An arginine on a β-strand of the mRNA interferase MazF3 marked the site studied here, in a basic surface interspersed with leucines. The binder was a 94-residue minibinder. All structures and binding effects were predicted computationally, not measured.

Target: MREVCLARLDKTRPVVILTRAAAREAMTKVTVAPITSTVKGLSSEVPVGPAEGLDHACAISLDNVLTIPSSRLGRTLGLLSPAQEKALARAIVLAYDWSEWDPLDLGRVSSRDRIG

Starting binder: SLFKVDLKKVKKVVKELGFKPDDDSNSFQYEKDKLAFALFFKYKNGEPLDYFELFIFDEDEDKVKAAARILVDDYKSEDELLKAIKEEIKKLLQ

That arginine, target R8, initially paired with binder E31 and E59. Each candidate mutated the parent sequence, meaning the best binder up to that point.

## Candidate 1

F was changed to E at position 57, in the binder's third strand, where it had rested against target R8 and R72. Predicted affinity fell sharply, and no reliable complex emerged. Although glutamate complements arginine in charge, these arginines probably needed a broad nonpolar face to lie against.

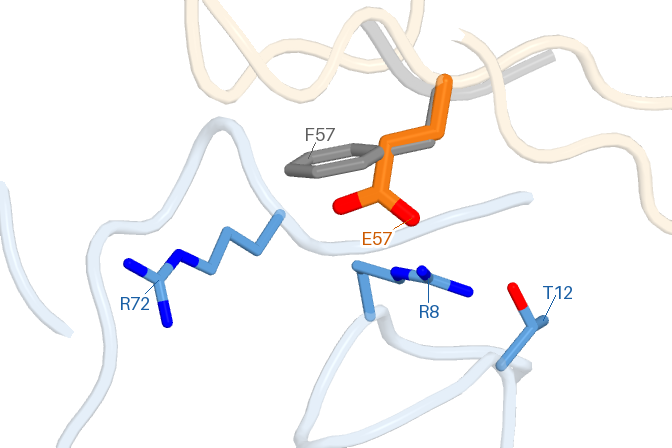
F57E overlaid on the parent pose near target R8, T12 and R72, with the old side chain gray, the new one orange and target residues blue. Dashes in these pictures mark polar contacts in a single prediction; the description keeps to bonds found in a majority of the models.

## Candidate 2

K to L at position 42, in the second strand, replaced a lysine that contacted target L77 and hydrogen-bonded to its backbone. The modelled consequence was a gain in binding, and this became the parent sequence. L42 met target G53, binder Y43 formed a backbone hydrogen bond with that glycine, and binder F40 reached target P14. Leucine may have suited this largely nonpolar patch better than a charge.

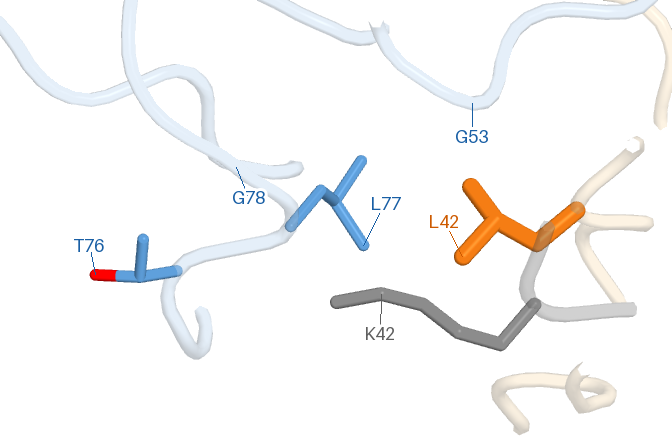
K42L beside target G53, T76, L77 and G78.

## Candidate 3

A to W at position 36 was combined with Y to L at position 51; the old strand residues had only grazed target R8 and L77, respectively. The pair was predicted to be strongly affinity-reducing and gave no dependable pose. Tryptophan may have crowded R8, but neither mutation was tested alone.

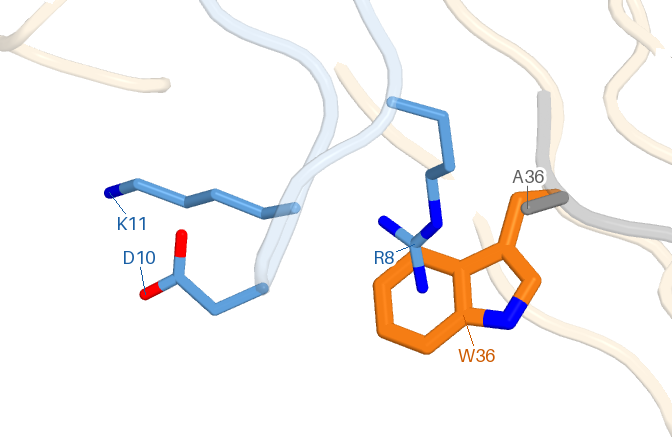
A36W near target R8, D10 and K11.

## Candidate 4

The third strand received E to R at position 53 and F to L at position 55. The glutamate had touched target L6 and paired with R75, while the phenylalanine had covered target L6, A7, R8, T12 and G74. Computed affinity dropped steeply, leaving the binding mode uncertain. Repulsion from R75, loss of the ring, or both could have been responsible.

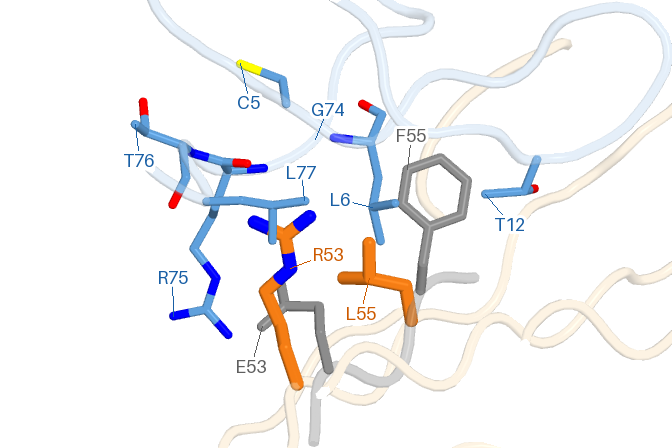
E53R and F55L overlaid on the parent pose near target L6, T12, G74 and R75.

## Candidate 5

F to W at position 40 enlarged a second-strand residue lying on target L6 and P14. The predicted effect on complex formation was a loss. W40 kept those partners and added target L77, but binder D24 lost its backbone-to-backbone bond with target S37. The larger ring perhaps disturbed a close fit.

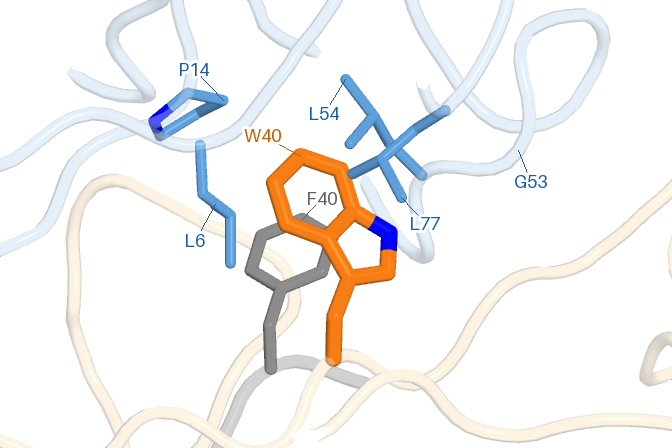
W40 replacing phenylalanine among target L6, P14, G53, L54 and L77.

## Candidate 6

N to Q at position 45 lengthened a loop residue that had brushed target P50. The mutation was computed to enhance affinity and was carried forward. Q45 settled against target A51, and binder Q29 gained contact with target T12. The extra methylene plausibly improved reach at the edge of the site.

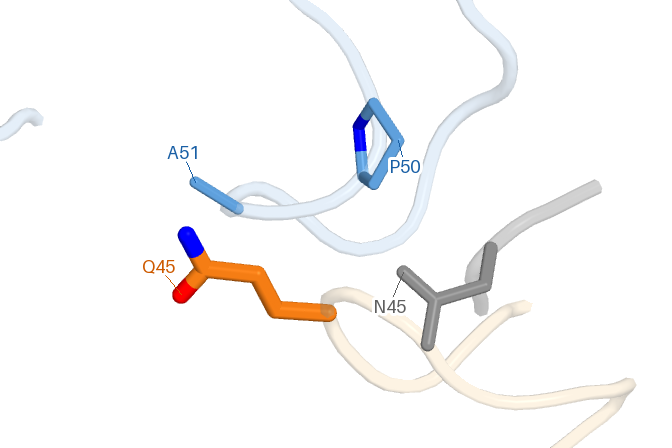
N45Q beside target P50 and A51, with the earlier binder overlaid on the new pose.

## Candidate 7

D was changed to Q at loop positions 22 and 24. Both aspartates had formed salt bridges with target K11, and D24 had also engaged target R13 and S37. Predicted affinity plunged, and the binder could not be placed with confidence. The loop probably depended on negative charge, although the individual contributions remained unresolved.

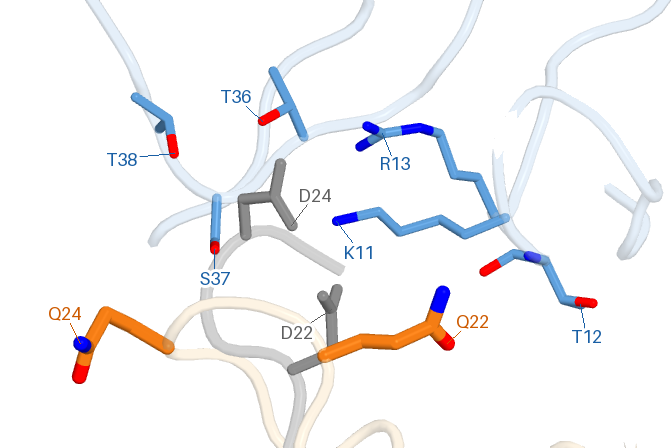
D22Q and D24Q overlaid on the parent pose near target K11, R13 and S37.

## Candidate 8

E to Q at position 53 neutralized a residue that lay against target L6, R75 and L77 and was salt-bridged to R75. The modelled result was a large loss of binding. Q53 retained only L6, and binder A67 lost its backbone hydrogen bond to R75. Because the side chains are similar in size, the charge likely held this arginine in place.

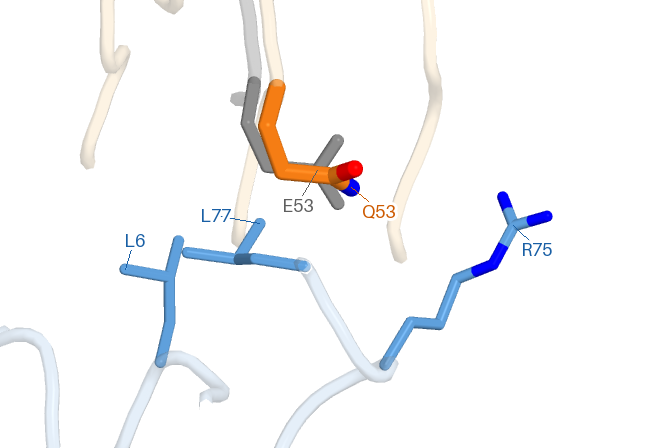
E53Q beside target L6, R75 and L77.

## Candidate 9

F to Y at position 40 added a hydroxyl to the ring contacting target L6, T12, R13 and P14. The prediction classed it as affinity-reducing. Y40 kept L6 and P14 but exchanged T12 and R13 for target L54, suggesting that even a small addition shifted the ring's seating.

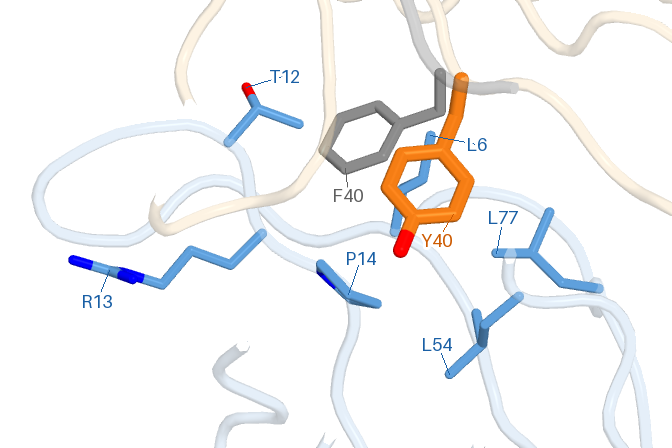
F40Y among target L6, T12, R13, P14, L54 and L77.

## Candidate 10

Two loop mutations were combined: Q to W at position 45, which had touched target A51, and E to D at position 59, which had paired with target R8. Expected affinity declined. W45 contacted target A51, G78 and L79, and D59 kept the salt bridge, but binder F55, K63 and V64 lost contact with target R8, S71 and R72, respectively. Those losses may have outweighed the gains; neither mutation was isolated.

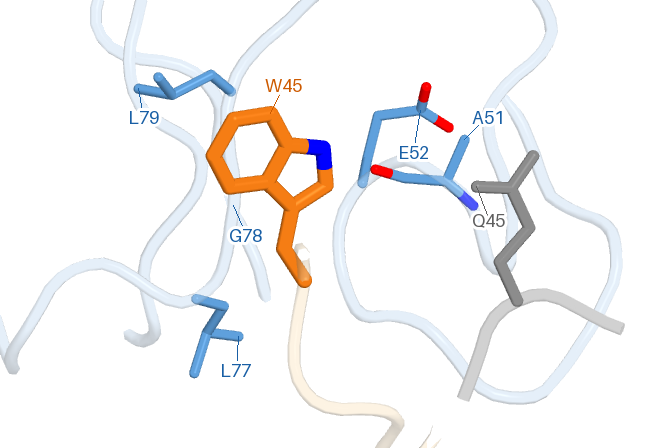
Q45W near target A51, G78 and L79, with the earlier binder overlaid on the new pose.

## Candidate 11

G to W at position 46 altered a loop residue that scarcely met target P50. Predicted complex formation was essentially unchanged, and the parent sequence was kept. W46 reached target L79, while binder R69 lost a hydrogen bond to the target T76 backbone. Extra peripheral contact apparently brought no net benefit.

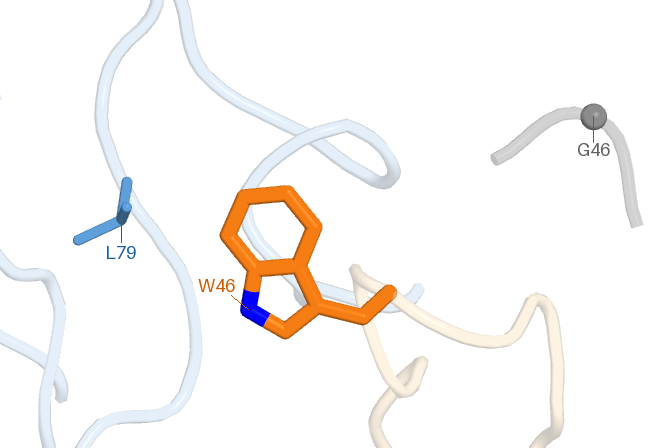
G46W beside target L79, with the earlier binder overlaid on the new pose.

## Candidate 12

F to V at position 40 accompanied F to L at position 57. The first ring had covered target L6, T12, R13 and P14, and the second target R8 and R72. The combination was computed to be severely affinity-reducing, with no trustworthy pose. Smaller aliphatic groups presumably left one or both surfaces poorly covered.

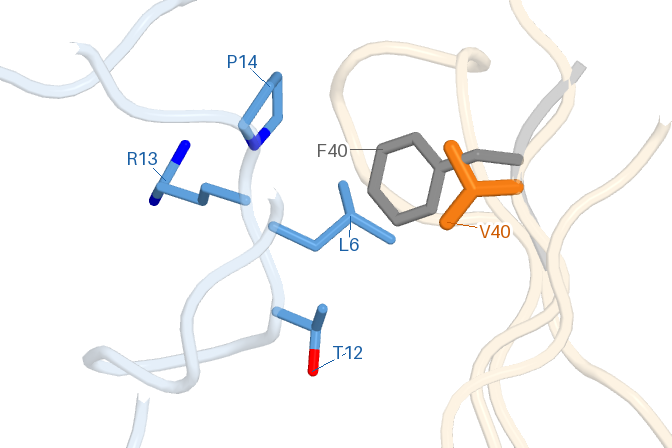
F40V overlaid on the parent pose near target L6, T12, R13 and P14.

## Candidate 13

F to L at position 57 was made alone, removing the ring against target R8 and R72. Predicted affinity collapsed, again without a settled pose, so this mutation could by itself explain the previous result. With glutamate also disfavored, the position seemed to need an aromatic face, possibly for cation–π interactions.

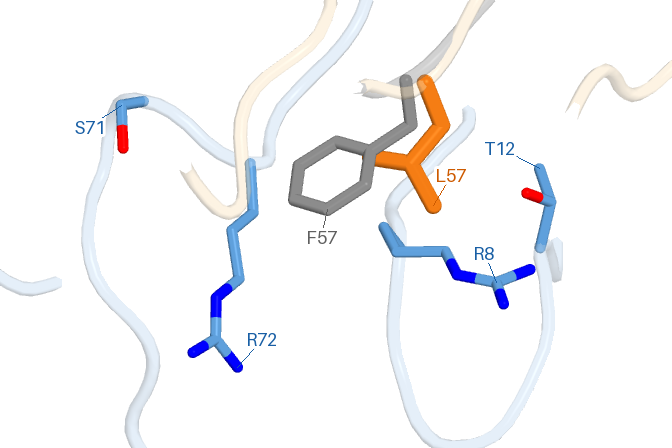
F57L overlaid on the parent pose near target R8, T12, S71 and R72.

## Candidate 14

E to Q at position 31, in the first strand, was paired with Y to F at loop position 43. The glutamate had formed a salt bridge with target R8, and the tyrosine a backbone bond with target G53. The modelled consequence was weaker binding. Q31 hardly met R8, and F43 lay on target D55 without the G53 bond. Either loss could have contributed.

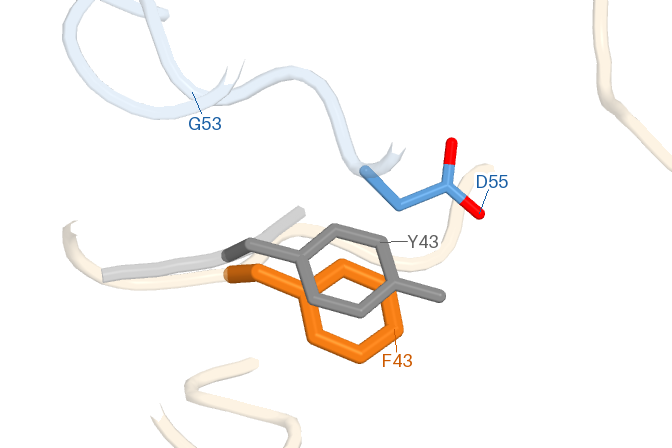
Y43F beside target G53 and D55.

## Candidate 15

F to N at position 40 put a small polar group in place of the ring on target L6, T12, R13 and P14. It was predicted to reduce affinity. Of those partners, N40 kept only L6. As larger rings had also fared worse, phenylalanine probably offered the best-matched size and nonpolar character.

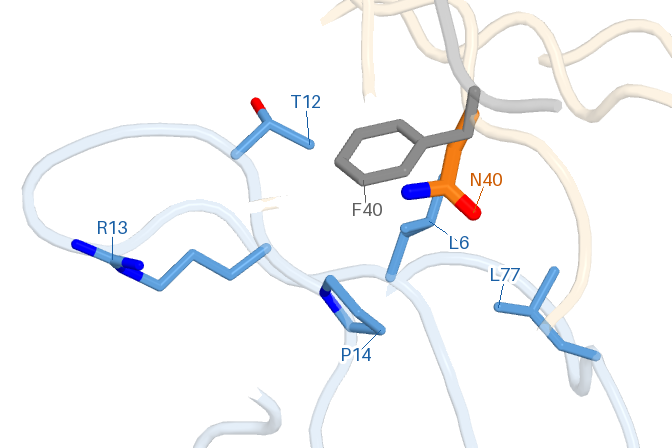
F40N among target L6, T12, R13, P14 and L77.

## Candidate 16

F to Y at position 41, a second-strand residue that had skimmed target G53, was combined with A to E at position 67, whose backbone in the fourth strand had bonded to target R75. Predicted affinity climbed, and both mutations entered the parent sequence. Y41 contacted target D55, while E67 lay along target G74 and R75 and added a hydrogen bond to the R75 backbone. Either might have helped by extending the interface.

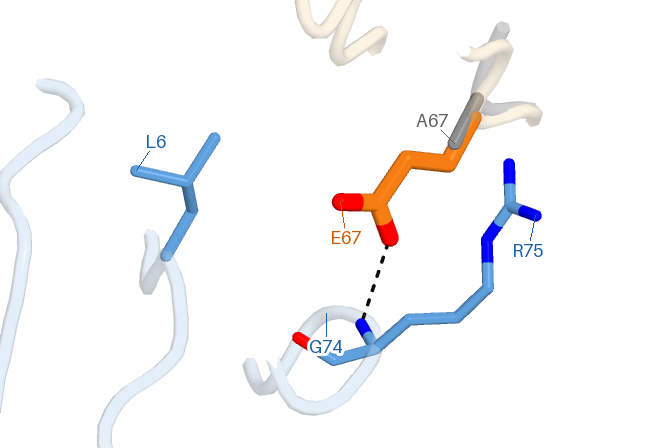
A67E beside target L6, G74 and R75.

## Candidate 17

L to N at position 2, a loop residue without persistent target contact, accompanied A to S at position 36, which had rested on target R8. Computed binding weakened. N2 still made no lasting contact and S36 hydrogen-bonded to R8, but binder Q29 and F40 lost target T12. The new bond may not have offset that loss, and an indirect effect of N2 could not be excluded.

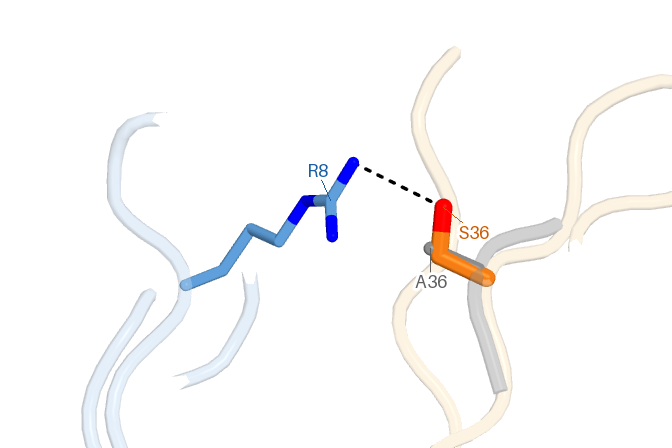
A36S beside target R8.

## Final design and target preferences

Candidate 16 was the best overall, carrying K42L, N45Q, F41Y and A67E. Its interface was modelled with confidence, and its predicted binding far exceeded that of the starting binder.

Final binder: SLFKVDLKKVKKVVKELGFKPDDDSNSFQYEKDKLAFALFYLYKQGEPLDYFELFIFDEDEDKVKAEARILVDDYKSEDELLKAIKEEIKKLLQ

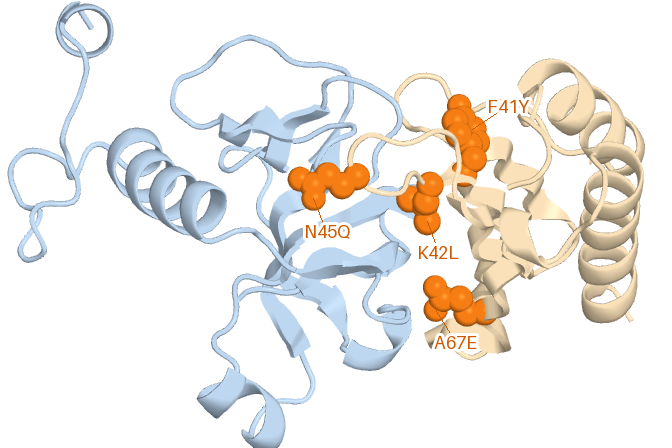
The final complex, with the target pale blue, the binder pale orange and side chains differing from the start as orange spheres.

The predictions favored an aromatic core flanked by acids. The clearest preferences were binder F57 against target R8 and R72, binder F40 on target L6 and P14, and binder E53 paired with target R75. Evidence for binder F55 over target L6, D22 and D24 near target K11, and E31 at target R8 came only from paired mutations. At the margins, the models favored a nonpolar leucine at binder position 42, glutamine at 45, and Y41 together with E67. They disfavored neutralizing the interface acids, replacing the core phenylalanines, and relying on bulky tryptophans merely to add contact.